# Shaping a nanobody against ribosomal protein bS20

Our target is the bacterial small ribosomal subunit protein bS20.

Target sequence: MPHNKSCKKRVKTNEVRRQRNAARGSRMRHTLRDSRTMVQGATEALGDEQLGQVQLTAALLDRMHSKGLIHRNKAARLKSRLVRQAAAAGKN

Starting nanobody, numbered sequentially: QVKLEESGGGSVQTGGSLRLTCAASGRTDDIAIMGWFRQAPGKEREFVSGILGDGDPLGYADSVKGRFTISRDNAKNTVDLQMNSLKPEDTAIYYCAAFQRVRRGGRPSLISYWGQGTQVTVSS

Co-folded model of the target and the binder:
Amino acid sequence: MPHNKSCKKRVKTNEVRRQRNAARGSRMRHTLRDSRTMVQGATEALGDEQLGQVQLTAALLDRMHSKGLIHRNKAARLKSRLVRQAAAAGKN
Amino acid sequence: QVKLEESGGGSVQTGGSLRLTCAASGRTDDIAIMGWFRQAPGKEREFVSGILGDGDPLGYADSVKGRFTISRDNAKNTVDLQMNSLKPEDTAIYYCAAFQRVRRGGRPSLISYWGQGTQVTVSS
Repeated sequence: MPHNKSCKKRVKTNEVRRQRNAARGSRMRHTLRDSRTMVQGATEALGDEQLGQVQLTAALLDRMHSKGLIHRNKAARLKSRLVRQAAAAGKN
Repeated sequence: QVKLEESGGGSVQTGGSLRLTCAASGRTDDIAIMGWFRQAPGKEREFVSGILGDGDPLGYADSVKGRFTISRDNAKNTVDLQMNSLKPEDTAIYYCAAFQRVRRGGRPSLISYWGQGTQVTVSS
């Protein structure tokens, strides 16, 4: 049976971990937003460097799923949407 | 303005290991993502691995999972790619990239920076 102090310490440690995960999730979502804004604001076809940003954003979405921040289906949908928007940038 | 310099490339035999290092200099604050890409002759540049500014790895291309490890040293402002169990298909020029968050006219955006690349050659 855990000691009363041990129970209180474990509860506090879980709250600190939850707050760190929330902050990490927020930074990941901000980075995703910035990358989508770049793709949505493109006025010409994306070059290799901008396509590299798209690939990193796809990796970010996979990481958010692996951390439980988004469901697998949401990660797949956001990646598919991002890739389509990147292919459509500056379309001819 | 961020400058990236890759090092650690070279020639090794199949099964060998190499460690690539990317050193960032200049105005390096607020770099959101760094990563490694590679380009083999006649092929498009492809993603290898990425890492967040806080050192949390983003992931790896399927072709390198379990063999490559990305890490970041914030004190040295470097990102490393440890490449183990190398194969001839890993032969490529490896590029470091960084994506810095900046404000342009009050609007946030990401600006990309790329190194000149370092050659990795894996022989049979």

Every structure and every change in binding here is a prediction, and none has been measured.

## 1. P57W, L58W

We begin with P57W and L58W in the binder's CDR2, which are expected to hurt badly. Originally, P57 makes a backbone hydrogen bond to target R63, and L58 rests on target L60. The variant has no reliable placement, perhaps because adjacent tryptophans are too bulky.

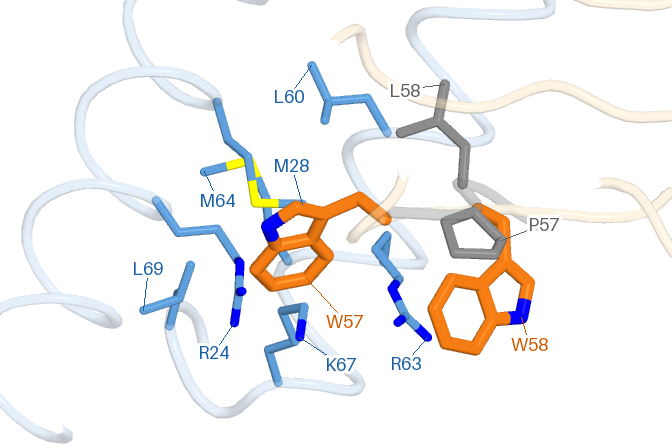
P57W and L58W overlaid on the earlier pose near target L60 and R63, with old side chains gray, new ones orange and target residues blue. The close-ups each come from a single predicted structure, whose polar contacts are dashed; the text goes by what most predictions agree on, which may be fewer bonds.

## 2. P57Y, F99K, R101H

Together, P57Y, F99K and R101H are expected to hurt. The binder shifts, and its K99 takes over R101's salt bridge to target D34. But position 99 leaves target L56, and binder D54 loses target R27, so the new pairing may not repay its cost.

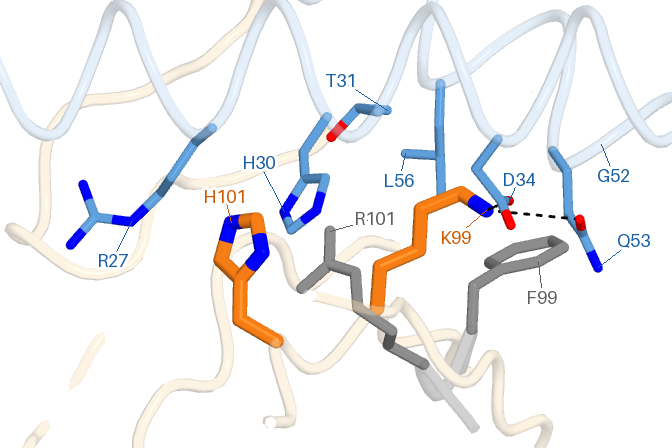
F99K and R101H with target H30, D34 and Q53.

## 3. D30N, P57I, L58I, R104L

Next come D30N, P57I, L58I and R104L, which are expected to hurt. Binder I57 reaches the target's hydrophobic M28, L60 and M64, while I58 leaves L60. The likelier cost is electrostatic: the binder's aspartates lose their bridges to target R27, R63 and K67.

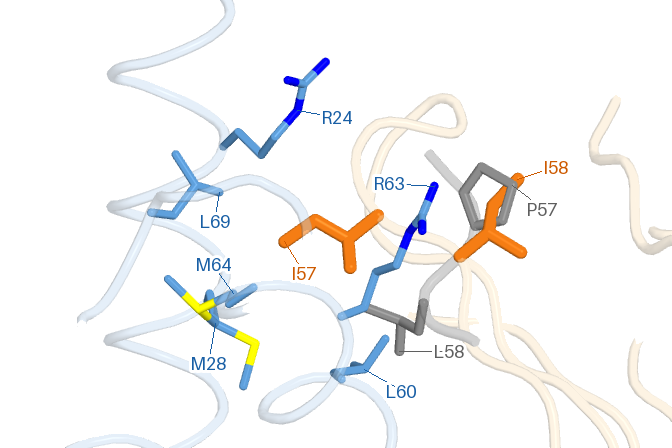
P57I and L58I near target M28, L60 and R63, with the old binder overlaid on the new pose.

## 4. D56E, L110I, S112T

What about D56E, L110I and S112T? These conservative mutations are expected to hurt. Binder E56 keeps the aspartate's salt bridges, T112 gains packing against target E49, and I110 loses target Q53. The contacts offer no clear explanation.

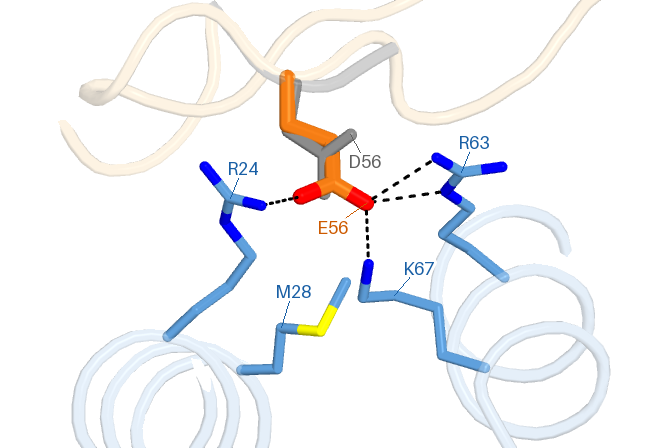
D56E among target R24, R63 and K67.

## 5. L52F, P57I, L58I, F99Y

Combining L52F, P57I, L58I and F99Y is expected to hurt severely. The original residues meet target M28, R63, L60, Q53 and L56, so much of the interface changes at once. Without a dependable structure, we cannot single out a cause.

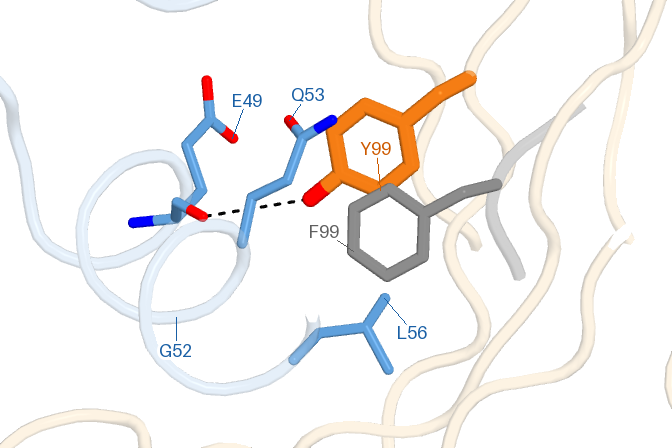
F99Y beside target Q53 and L56.

## 6. D56G, L58F, R107G, L110N

With D56G, L58F, R107G and L110N, we expect a large loss. No convincing complex emerges. Glycine removes the binder charge that paired with target R24, R63 and K67, which plausibly contributes.

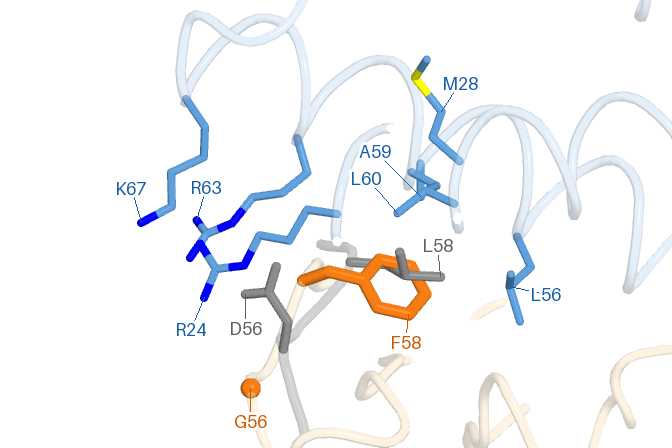
L58F and D56G near target R24, L60, R63 and K67.

## 7. D54Y, F99L, L110F

Now take D54Y, F99L and L110F, expected to hurt considerably. Tyrosine cannot replace binder D54's salt bridge to target R27, and the other mutations reshape the packing around target Q53. Either could matter, but the variant's position is uncertain.

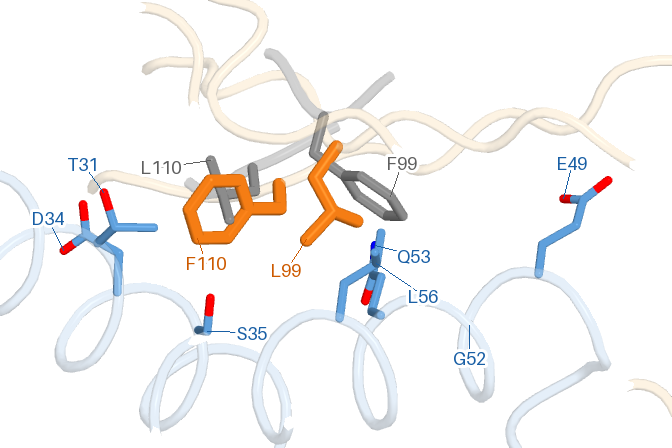
L110F and F99L near target D34, Q53 and L56.

## 8. L52F, L58I

The pair L52F and L58I is expected to help. Binder position 52 trades target M28 for R27 and L60, and position 58 extends from target L60 to L56 and A59 as well. An aromatic ring can lie against both arginine and leucine, while branched isoleucine seems to fit this hydrophobic helix face. We carry both mutations forward.

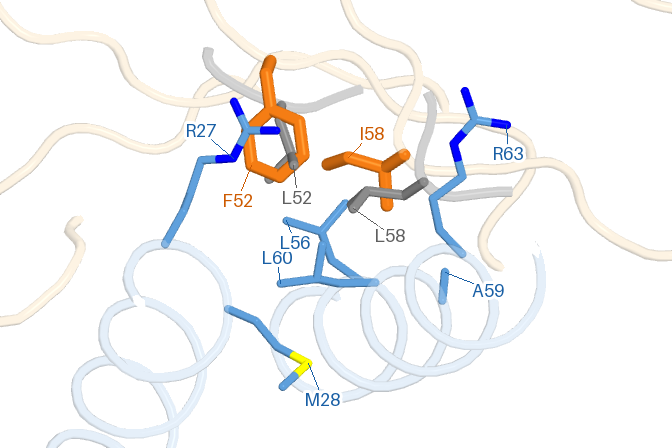
L58I and L52F with target R27, L56, A59 and L60.

## 9. D30N, G53S, F99Y

Adding D30N, G53S and F99Y is expected to help, and this becomes the best design so far. Binder N30 and S53 make no lasting target contact, while Y99 covers target Q53 and L56 as phenylalanine did. A hydroxyl may suit that partly polar spot, though the contacts leave the gain unexplained.

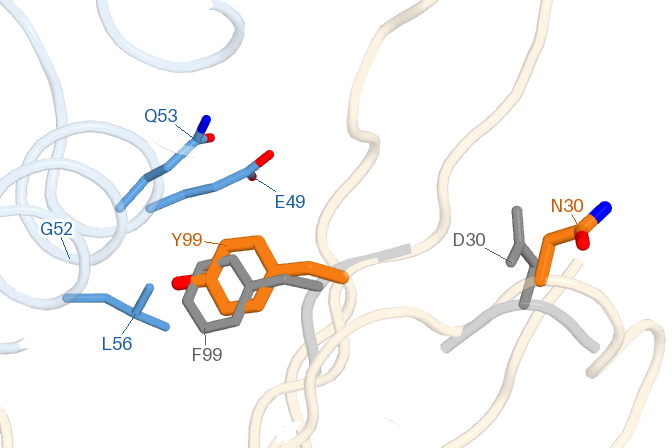
F99Y and D30N, with target Q53 and L56.

## 10. A32L, P57I, Q100E, P108G

Next, A32L, P57I, Q100E and P108G are expected to help, and all are kept. Binder L32 reaches target R27, which alanine did not, and I57 preserves the backbone hydrogen bond to target R63. Binder F52 adds target M28, and D54 gains a salt bridge to target R24. Closer packing around these arginines may explain the gain.

Notice that every mutation from variant 5 is now present, so their effect apparently depends on context.

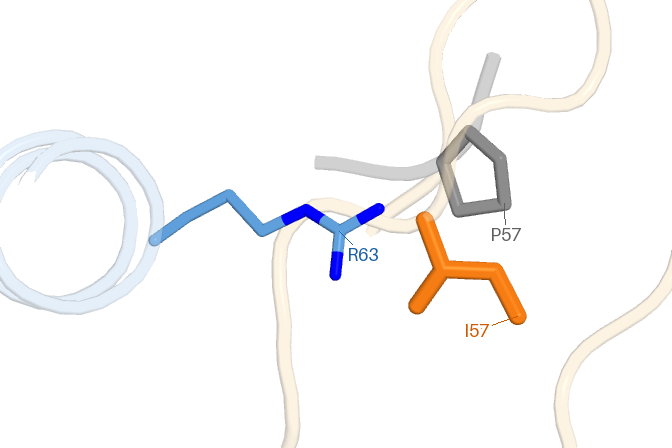
P57I beside target R63.

## 11. D54N, D56W, Y99S, S109Y

Against this best design so far, D54N, D56W, Y99S and S109Y are expected to hurt greatly. They remove the acids facing target R24, R27 and R63, along with binder Y99, which by now also hydrogen-bonds to the backbone of target Q53. Those losses may be why no settled arrangement appears.

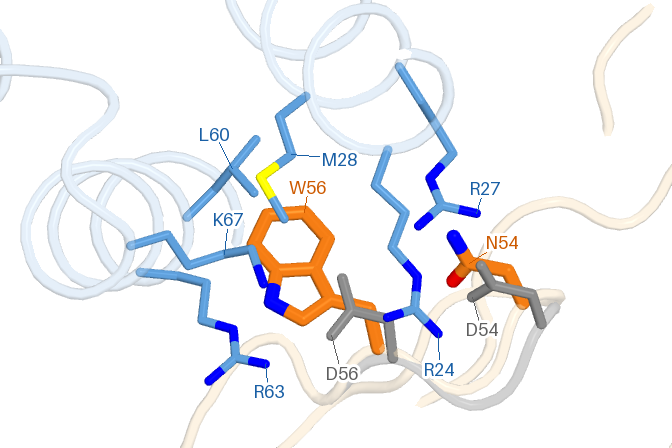
D56W and D54N overlaid on the earlier pose near target R24, R27 and R63.

## 12. D54N, L110T, S112G

The mutations D54N, L110T and S112G are expected to hurt sharply. Binder positions 110 and 112 keep their contacts. But where D54 bridged target R24 and R27, N54 only grazes R27, and binder D56 loses target R63. Asparagine is about aspartate's size, so the missing charge is our main suspect.

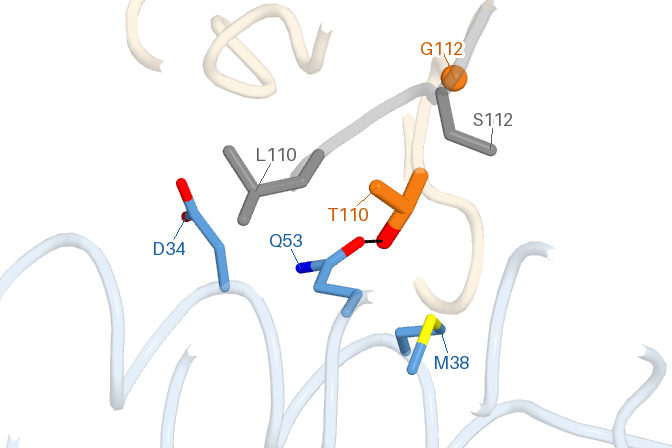
L110T and S112G near target D34 and Q53, with the old binder overlaid on the new pose.

## 13. D56P, I57N, G108V

We expect D56P, I57N and G108V to hurt badly. Proline removes the binder's charge opposite target R27 and R63, and might distort the backbone at neighboring position 57. The model cannot place this variant reliably, so that remains an inference.

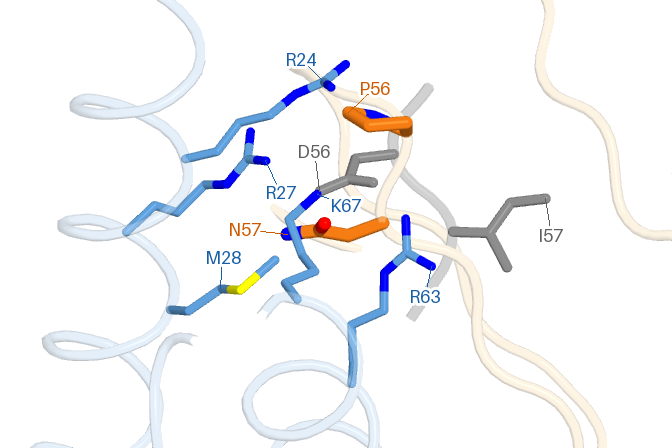
D56P and I57N overlaid on the earlier pose near target R27 and R63.

## 14. I33M, F52H, R101A, S112R

Consider I33M, F52H, R101A and S112R, which are expected to hurt severely. Histidine is more polar than the phenylalanine that covered target R27, M28 and L60, and arginine adds bulk where serine brushed target E49. No trustworthy structure tells us which matters.

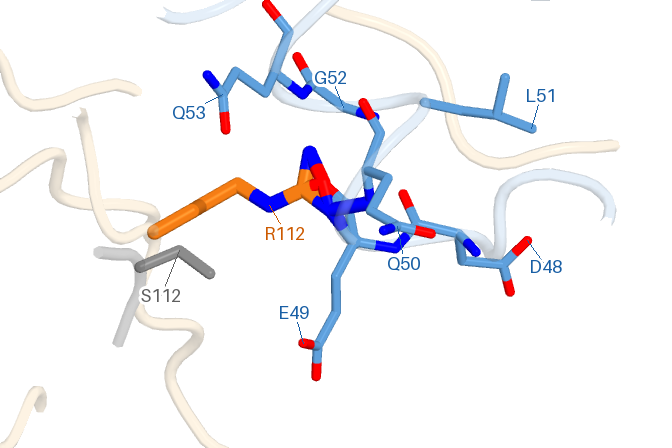
S112R near target D48, E49 and Q53.

## 15. D56Y, L110E

Making D56Y and L110E is expected to hurt a great deal. Binder Y56 lies against target R24 and R27, but the salt bridges at that position are gone. The binder shifts, with position 110 moving from target Q53 to M38. Packing seems a poor substitute for charge here.

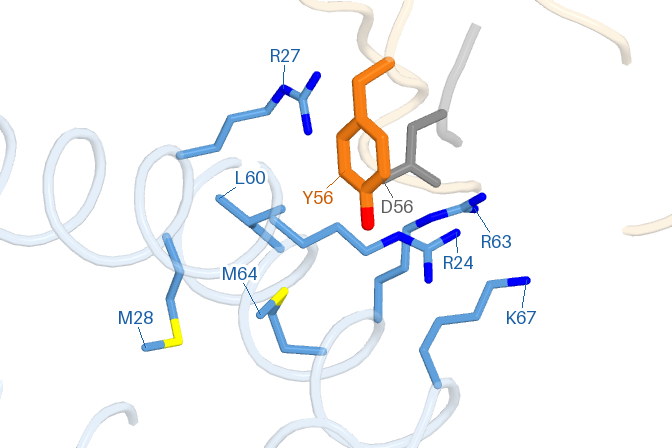
D56Y among target R24, R27 and R63.

## 16. F52W, Y99F, S109L

Then come F52W, Y99F and S109L, expected to hurt markedly. Tryptophan enlarges the ring facing target R27, M28 and L60, while phenylalanine lacks the hydroxyl that presumably bonded to target Q53. With the complex unresolved, the cause stays open.

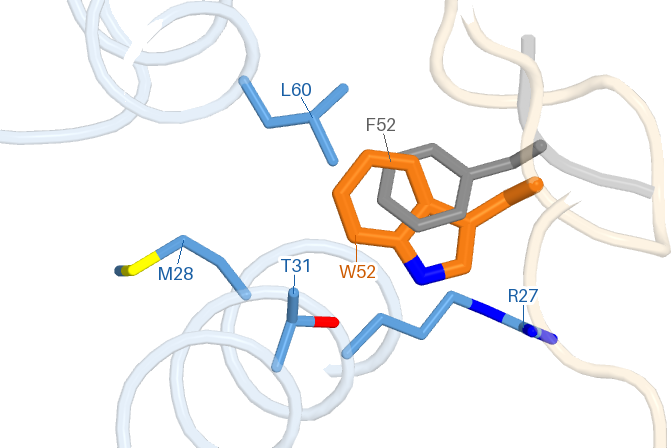
F52W near target R27, M28 and L60.

## 17. F52D, D56Y

How about F52D with D56Y? The pair is expected to hurt greatly. Binder D52 bridges to target R27, and Y56 hydrogen-bonds to target R63. Yet F52's hydrophobic packing and D56's salt bridges disappear, suggesting that acid and ring cannot simply trade places.

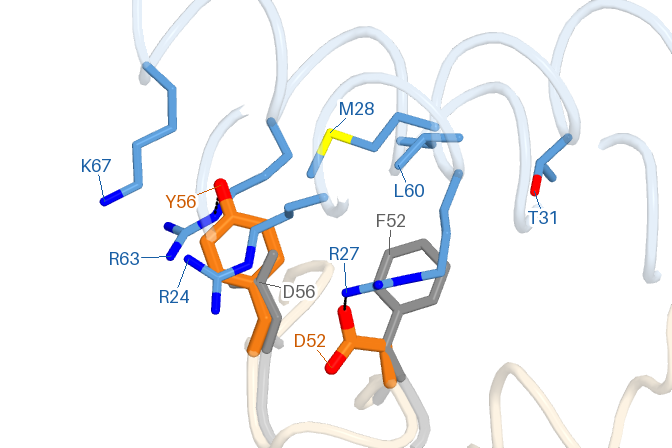
D56Y and F52D with target R24, R27, M28 and R63.

## 18. I33F, I57F, Y99S, L110Y

Introducing I33F, I57F, Y99S and L110Y is expected to hurt badly. Binder F33 and F57 lie against target L56, which position 99 abandons. The binder shifts and loses its backbone hydrogen bonds to target Q55 and R63, so the new rings may displace a better arrangement.

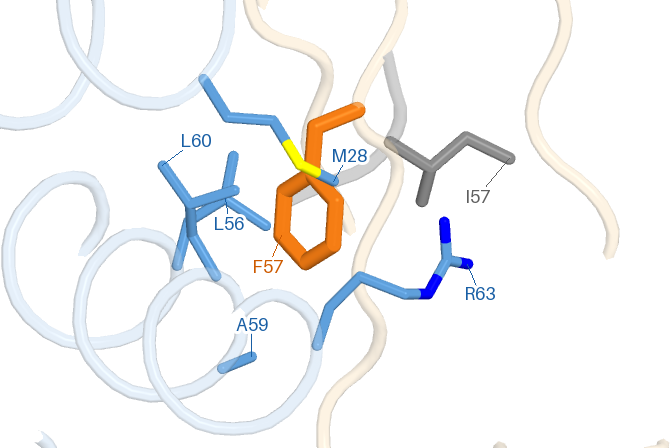
I57F near target L56, A59, L60 and R63, with the old binder overlaid on the new pose.

## 19. D29L, L32K, F52W, S109L

Together, D29L, L32K, F52W and S109L are expected to make little difference, and are not kept. Binder W52 retains target R27 and L60 but loses M28, and position 32 leaves target R27. Salt bridges to target R24 and R63 vanish, perhaps offset by binder I57 packing against R63.

Variant 16 shared F52W and S109L, which casts suspicion on its Y99F, although D29L and L32K could be compensating here.

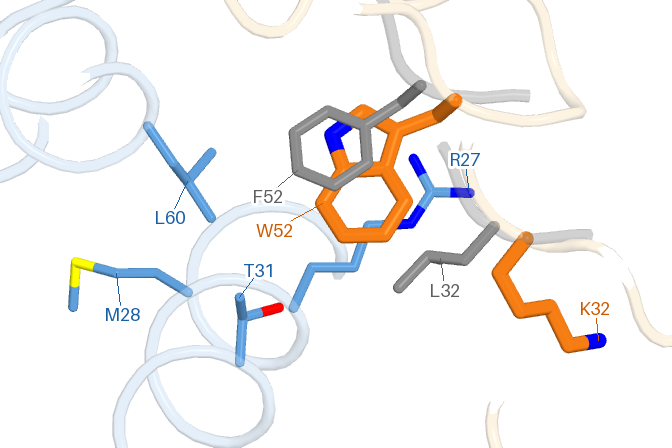
F52W and L32K near target R27, M28 and L60.

## What this target wants from a binder

The best design overall is variant 10, predicted to bind far better than the start. It carries D30N, A32L, L52F, G53S, P57I, L58I, F99Y, Q100E and P108G.

Final sequence: QVKLEESGGGSVQTGGSLRLTCAASGRTDNILIMGWFRQAPGKEREFVSGIFSDGDIIGYADSVKGRFTISRDNAKNTVDLQMNSLKPEDTAIYYCAAYERVRRGGRGSLISYWGQGTQVTVSS

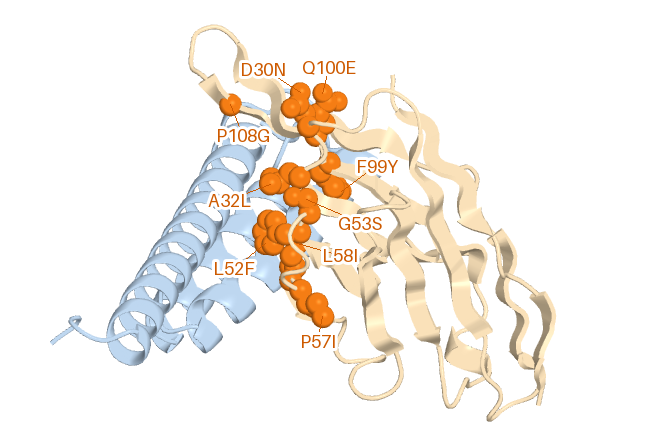
The final complex, with the target pale blue, the binder pale orange and mutated side chains as orange spheres.

Because mutations always came in groups, our lessons are inferences. First, the predictions favor aspartates at binder positions 54 and 56, facing target R24, R27 and R63. Every variant replacing either is expected to hurt, even the one with glutamate.

Second, they favor fitted hydrophobic packing: binder F52 against target R27, M28 and L60, I58 against target L56, A59 and L60, and Y99 at target Q53 and L56. Binder I33 and F47 also cover target L56, while R45, F47 and I57 make backbone hydrogen bonds to target Q55 or R63.

Finally, they favor avoiding neutral replacements for those aspartates, polar residues at binder position 52, serine at 99 and large rings at 57 and 58.